The target is adenylate kinase from Viridiplantae, the green plants.

Target sequence: MTWQVVASAKAEPLKVMISGAPASGKGTQCELITKKYDLVHIAAGDLLRAEVVAATENGKRAKEYMEKGQLVPDEIVVMMVKERLFQPDSQEKGWLLDGYPRSSSQAAALEDFGIHPDLFILLEVKLRLRTHHENVDAVLSVYKDITVKAC

Starting binder sequence: GEDELIDEFVALMERFRRDVGLYDELRDLAKRMAAESDDLFLRMYEAAEGEPARYELFTMIDRVYEAR

Backbone model:
């Protein structure tokens, strides 16, 4: 790998966000990255499902919206993400956040909690989805200085 | 045809809102649809955008596509 974190004896754990269009191979890249750098892989979809199935406080709140056919409010999802990232495993090993944020307002919410990635990885593909590109552009405006684009 | 598969997927997503036990059934249908064509895969993804469980659905749809 031509890009590797230059390690010191006490380097801080790596914190990565990854975004990719549908069919970008994001899942494969997440497996490779988390294995190489020993990161905790946090997929937003897995987290939401686990919280709902386990009937956690945030999971119960999310379930109420789901049953009403309503989008789960950003503040519930950002709290799930925040709490998961602050767990000892994530704090000690570092993390890869996959599938969140999906908008600039969600990115801003993470920033307000002091959650900052070291690296934002964008996987680009030839398949075109207008909604995905618009959302990615908004998120990139928050993280452009730390973004690495890859195919 | 493909329109009937999308209609079936949308109907199953609506039921999933109130019955989290339908996850495996929904994933199995998504797997069939992703194997049929890239167009069906993309249409599932677009249909999931407005769903309450969209994060779960995006993760599911991506994974069934990559596994094919």
């Amino acid at each position: 790998m031509t890009w590797q974190v230059v390690a010191s004896a006490k380097a801080e754990p790596l914190k990565v966000m990854i975004s990719g269009a549908p069919a970008s191979g994001k899942g494969t890249q997440c497996e490779l990255i988390t294995k190489k750098y020993d990161l905790v892989h946090i997929a937003a979809g897995d987290l939401l499902r686990a919280e709902v199935v386990a009937a956690t406080e945030n999971g119960k709140r999310a379930k109420e919206y789901m049953e009403k056919g309503q989008l789960v409010p950003d503040e519930i999802v950002v709290m799930m993400v925040k709490e998961r990232l602050f767990q000892p495993d994530s704090q000690e090993k570092g993390w890869l956040l996959d599938g969140y944020p999906r908008s600039s307002s969600q990115a801003a919410a993470l920033e307000d909690f002091g959650i900052h990635p070291d690296l934002f990885i964008l996987l680009e593909v030839k398949l075109r989805l207008r909604t995905h590109h618009e959302n990615v552009d908004a998120v990139l405006s928050v993280y452009k200085d730390i973004t690495v684009k890859a195919c | 045809g493909e329109d009937e598969l999308i209609d079936e997927f949308v109907a199953l997503m609506e039921r999933f809102r109130r019955d989290v036990g339908l996850y495996d059934e929904l994933r199995d249908l998504a797997k069939r649809m992703a194997a049929e064509s890239d167009d069906l895969f993309l249409r599932m993804y677009e249909a999931a955008e407005g769903e309450p469980a969209r994060y779960e659905l995006f993760t599911m749809i991506d994974r069934v596509y990559e596994a094919r």

Every structure and every effect on binding described here was predicted by computation, not measured.

The first mutant changed the binder's Y to L at position 45 and E to P at position 51, and predicted binding was reduced. Y45, in helix 3, had rested against the target's P22 and L129, while E51, in a loop, only grazed target L71. The mutant could not be placed reliably, and either the lost ring or the stiffer loop may have been responsible.

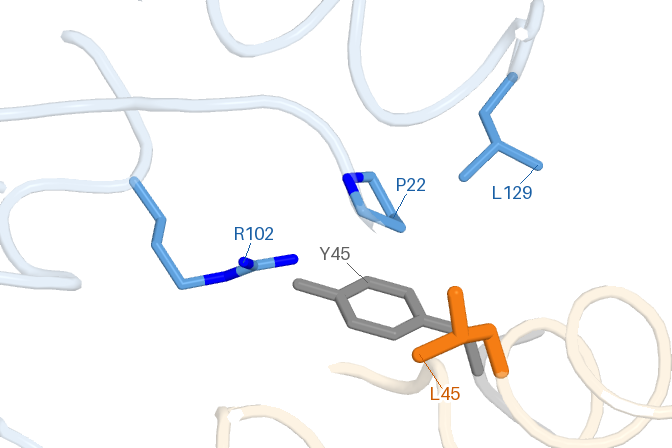
Y to L at position 45, overlaid on the earlier pose near target P22, R102 and L129, with the old side chain gray, the new one orange and target residues blue. Each close-up shows one of several predicted models, with close polar atoms joined by dashes; a bond that most other predictions lack is treated as absent in the text.

Changing R to F at position 63 was predicted to destabilize the complex greatly. This helix 4 arginine had formed a salt bridge with the target's D46. The mutant's pose was uncertain, but an uncharged ring would presumably be a poor partner for that carboxylate.

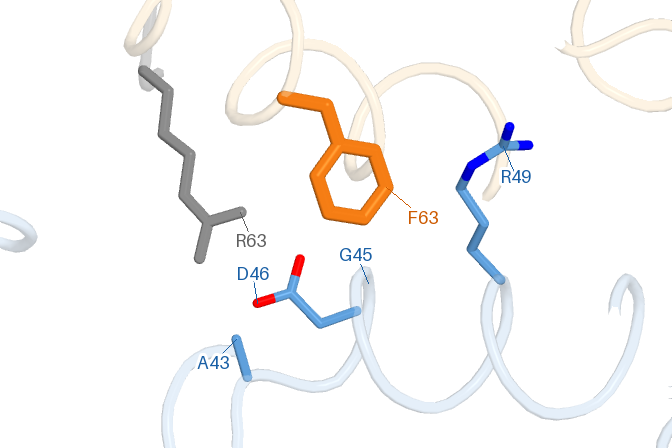
R to F at position 63, overlaid on the earlier pose near target D46 and R49.

E to P at position 49, with Y to F at position 55, was computed to be highly unfavorable. The binder's E49 had paired with target R102. Its Y55, in helix 4, had nestled among target A44, L48, V77, Y100 and R102 and hydrogen-bonded to Q106. No dependable pose emerged. The lost charge, the lost hydroxyl and a proline in helix 3 could each have contributed.

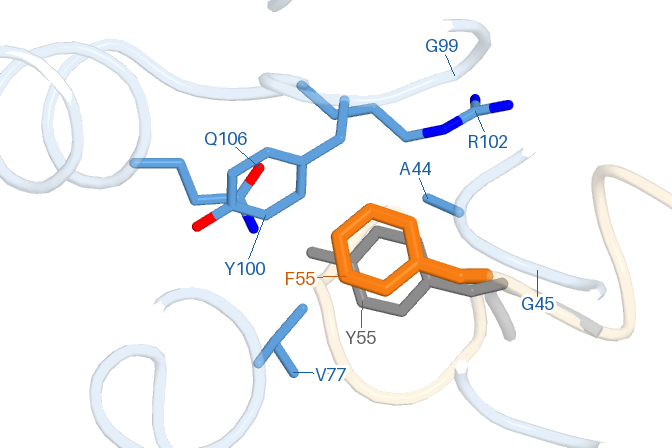
Y to F at position 55, with target residues including Y100, R102 and Q106.

The mutant with R to Y at position 18 and V to D at position 20 was predicted to bind worse. R18, in helix 1, had lain against the target's E67, and V20, in helix 2, had brushed target R49 and V52. Removing a positive charge beside an acid or adding a negative one beside a valine might have hurt, but the pose was too uncertain to tell.

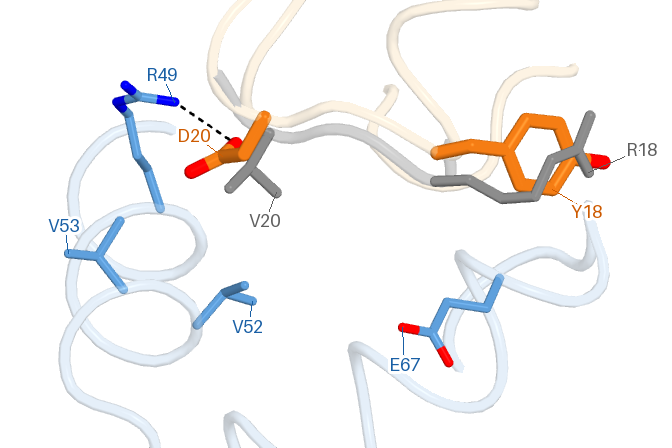
R to Y at position 18 and V to D at position 20, with target R49, V52, V53 and E67.

With P to W at position 52, predicted binding was reduced. The binder's loop proline had fitted against target M66, G69 and Q70. The mutant had no clear placement, perhaps because tryptophan was too bulky or the loop needed proline's rigidity.

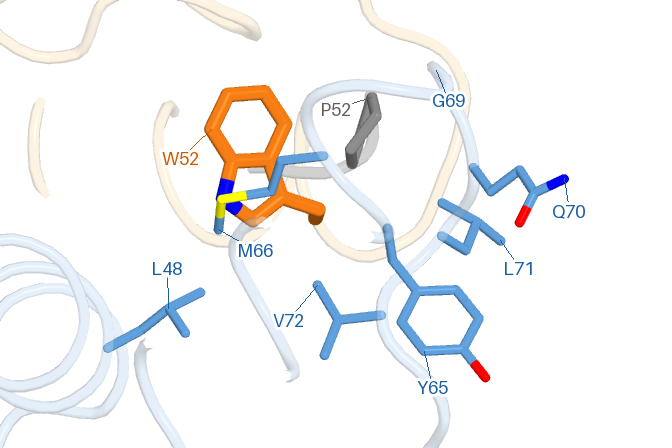
P to W at position 52, overlaid on the earlier pose near target M66, G69 and Q70.

D to E at position 62 was predicted to stabilize the complex. From helix 4, the aspartate had only just reached the target's P22, A23 and K26. Glutamate, one carbon longer, settled against P22 and formed a salt bridge with K26, which apparently outweighed its closeness to the like-charged target D98. This became the best design so far.

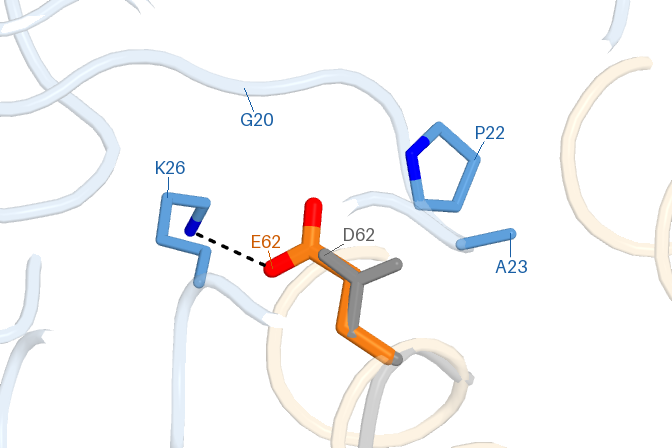
D to E at position 62, with target P22, A23 and K26.

Y to F at position 23 left predicted binding essentially unchanged. Both rings leaned from helix 2 onto the target's R49, suggesting that the hydroxyl added little. The binder's R18 gained a hydrogen bond to the backbone of target E67 without evident benefit, and the mutation was not kept.

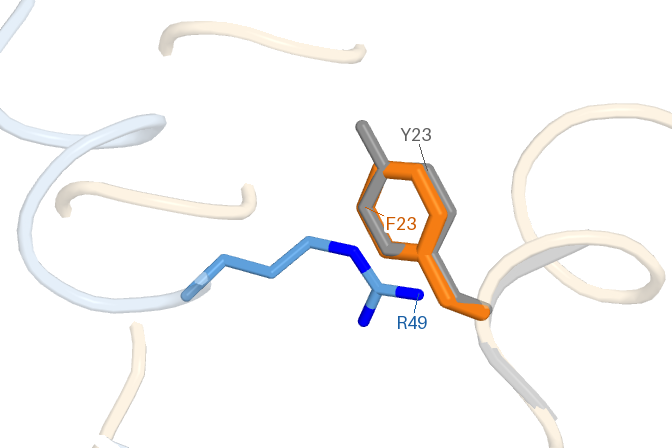
Y to F at position 23, with target R49.

V to I at position 20 improved predicted binding and was carried forward. Where valine had skimmed the target, isoleucine made firm contact with its R49, V52 and V53, so the extra carbon probably filled a gap at this largely nonpolar patch. Elsewhere, binder T59 gained contact with target G45, and binder E66 hydrogen-bonded to the backbone of target G25.

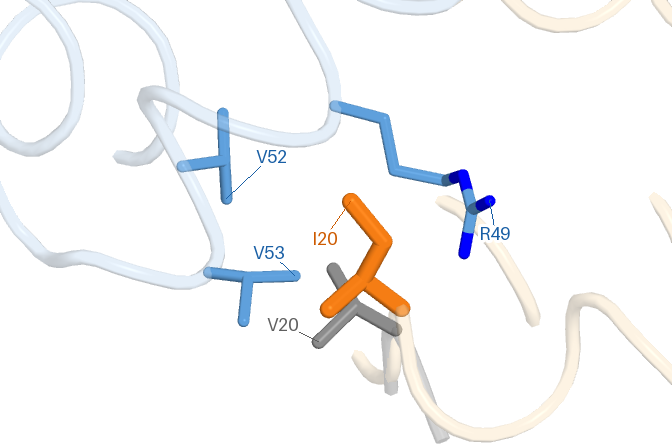
V to I at position 20, with target R49, V52 and V53.

The mutant with R to E at position 32 was inferior by the score and was dropped. Neither residue at this helix 2 position made lasting contact with the target. The recent gains at binder T59 and E66 disappeared, as did the contact of binder I20 with target R49. The effect seemed indirect, and the contacts did not reveal its cause.

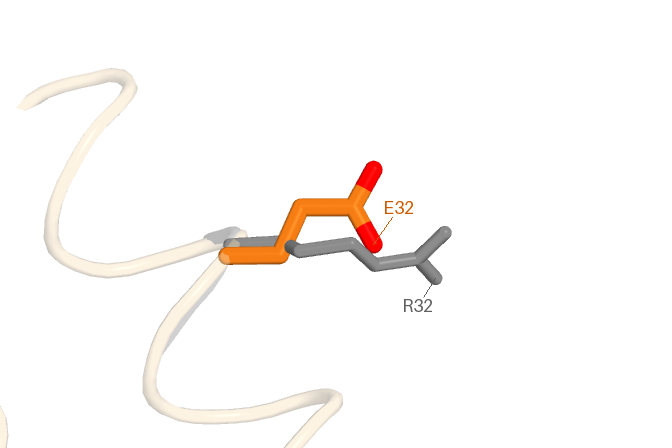
R to E at position 32, with no target residue close enough to be drawn.

E to H at position 56 was predicted to bind far worse. In the best design so far, this helix 4 glutamate lay against the target's L48 and R49, though without the salt bridge to R49 seen at the start. The mutant could not be positioned with confidence, and a rigid, polar ring may have fitted that spot badly.

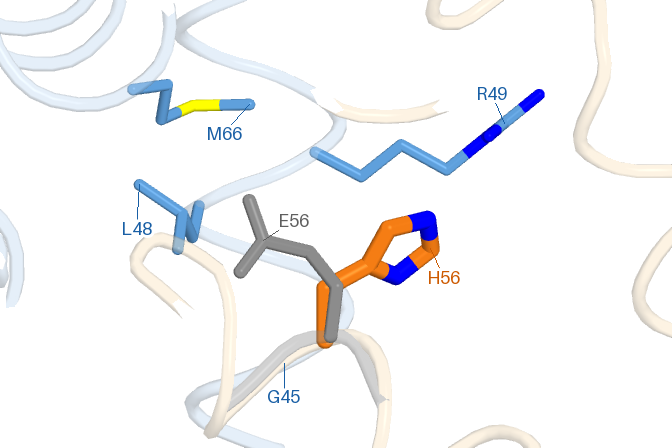
E to H at position 56, with target L48, R49 and M66.

F to H at position 58 was computed to be favorable and was retained. In helix 4, phenylalanine had simply rested on the target's R102, whereas histidine kept that contact and added a hydrogen bond. That bond plausibly explained the gain, even though binder R54 now sat near the like-charged R102 and binder I20 lost touch with target R49.

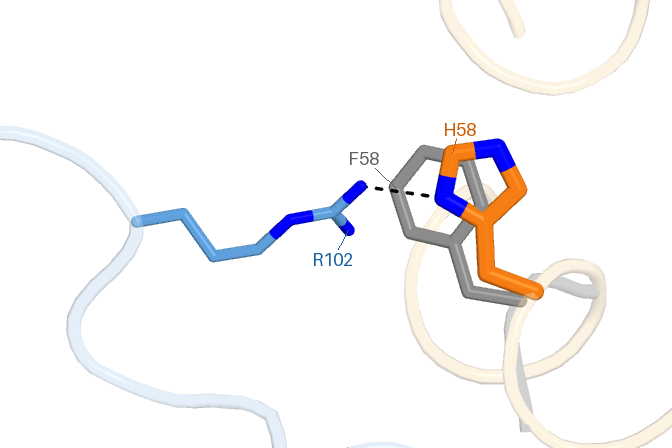
F to H at position 58, with target R102.

Combining P to F at position 52 with E to A at position 62 sharply reduced predicted binding, and no reliable pose was found. A large ring again replaced the proline facing target M66, G69 and Q70, and alanine could not keep the salt bridge to target K26. Their shares of the damage could not be separated.

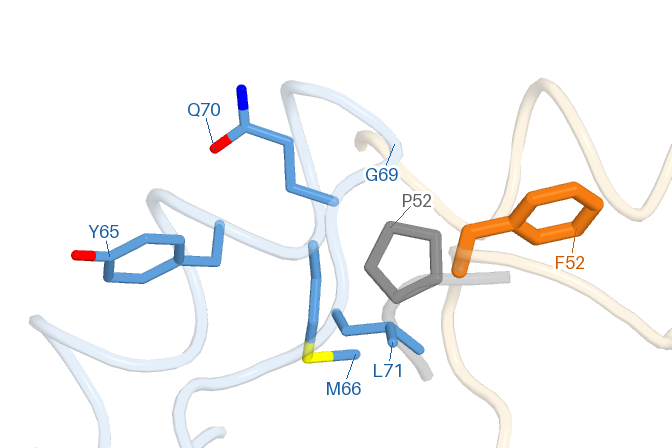
P to F at position 52, with target M66, G69 and Q70.

Y to F at position 23, now made in the design carrying I20 and H58, again left predicted binding about the same. Phenylalanine met the target's R49 just as tyrosine had, and tyrosine stayed in the best design so far.

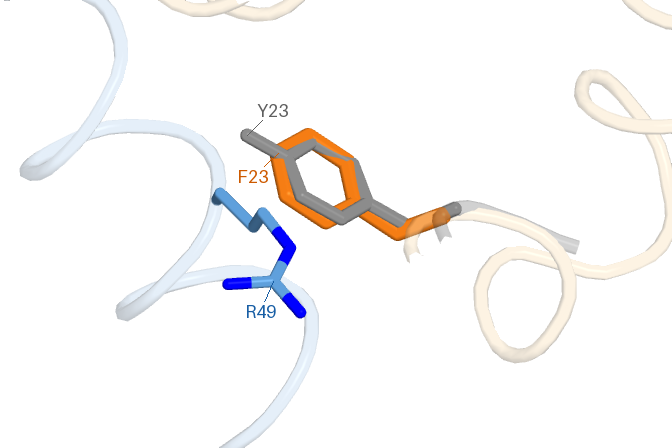
Y to F at position 23, with target R49.

Y to F at position 23 together with E to I at position 56 was superior by the score, and both mutations were kept. F23 still met target R49, and I56 took over the glutamate's contacts with target L48 and R49. Binder I20 regained R49, and binder A53 reached target M66. Since F23 alone had been neutral in the same design, the gain pointed to I56. Its branched hydrocarbon probably suited the leucine and the arginine's nonpolar stem better than glutamate or histidine did.

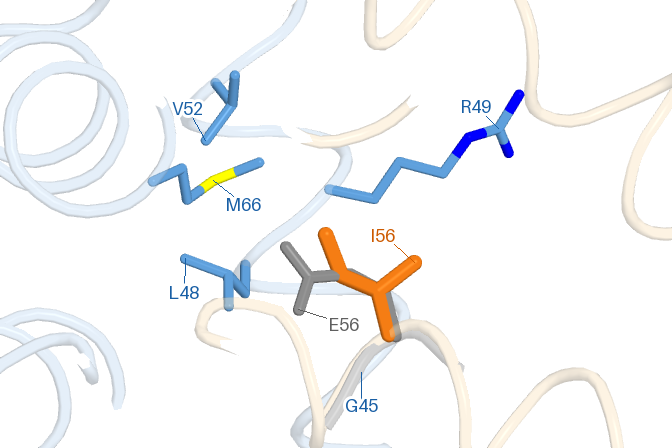
E to I at position 56, with target L48, R49 and M66.

Y to H at position 55 was predicted to destabilize the complex severely. The mutant's placement was unresolved, but a smaller, more polar ring would likely neither fill the pocket lined by target A44, L48, V77, Y100 and R102 nor reach Q106 as tyrosine had.

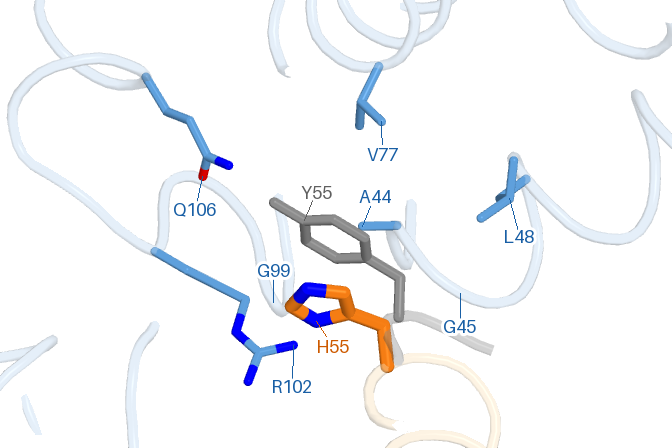
Y to H at position 55, overlaid on the earlier pose near target V77, R102 and Q106.

F to L at position 23 was computed to be strongly unfavorable and gave no trustworthy pose. Tyrosine and phenylalanine had served equally against the target's R49, so the flat aromatic face, which can attract an arginine's positive charge, was probably what leucine lacked.

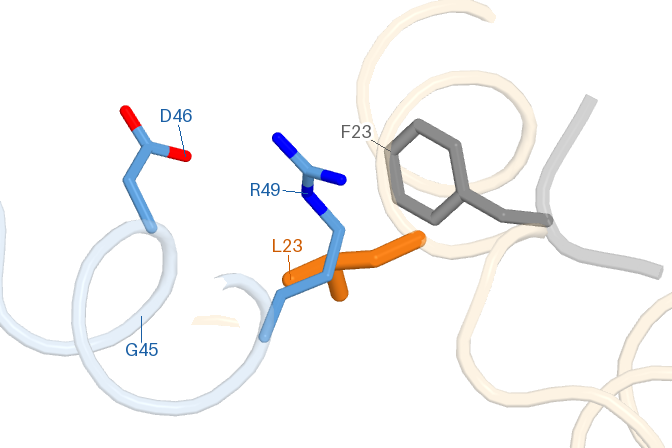
F to L at position 23, overlaid with target G45, D46 and R49.

The best design overall therefore carried I20, F23, I56, H58 and E62. It was predicted to bind far better than the starting design, with a confidently modelled interface.

Final binder sequence: GEDELIDEFVALMERFRRDIGLFDELRDLAKRMAAESDDLFLRMYEAAEGEPARYILHTMIERVYEAR

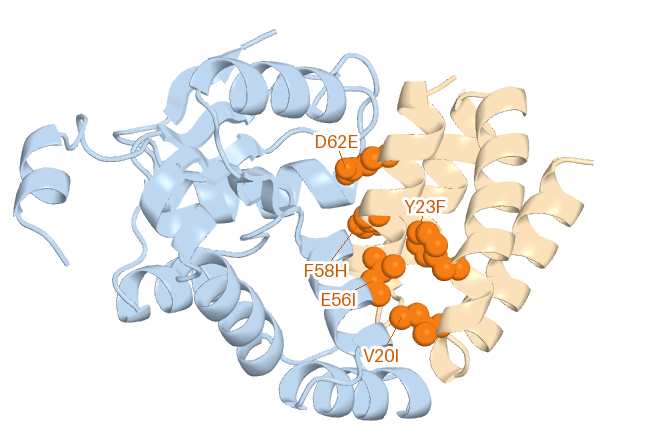
The whole final complex, with the target pale blue, the binder pale orange and the side chains that differ from the start as orange spheres.

For this target, the predictions favored an interface carried mainly by the binder's helix 4: tyrosine at 55 for the pocket beside target Q106, isoleucine at 56 against target L48 and R49, and a hydrogen-bonding histidine at 58 for target R102. They also favored a long acidic side chain at 62 for target K26 and arginine at 63 for target D46. Helix 2 did best with isoleucine at 20 beside target V52 and V53 and an aromatic ring at 23 against target R49, while the loop preferred proline at 52.

Other modelled contacts were less well tested. Binder Y45 and E49 were changed only alongside other mutations, and E66, which hydrogen-bonded to the backbone of target K26, G27 and T28, was never changed.

The predictions argued against large rings at binder position 52, histidine at 55 or 56, leucine at 23 and phenylalanine at 63. They also disfavored reversing the charge at 32, even though that position had no steady contact with the target.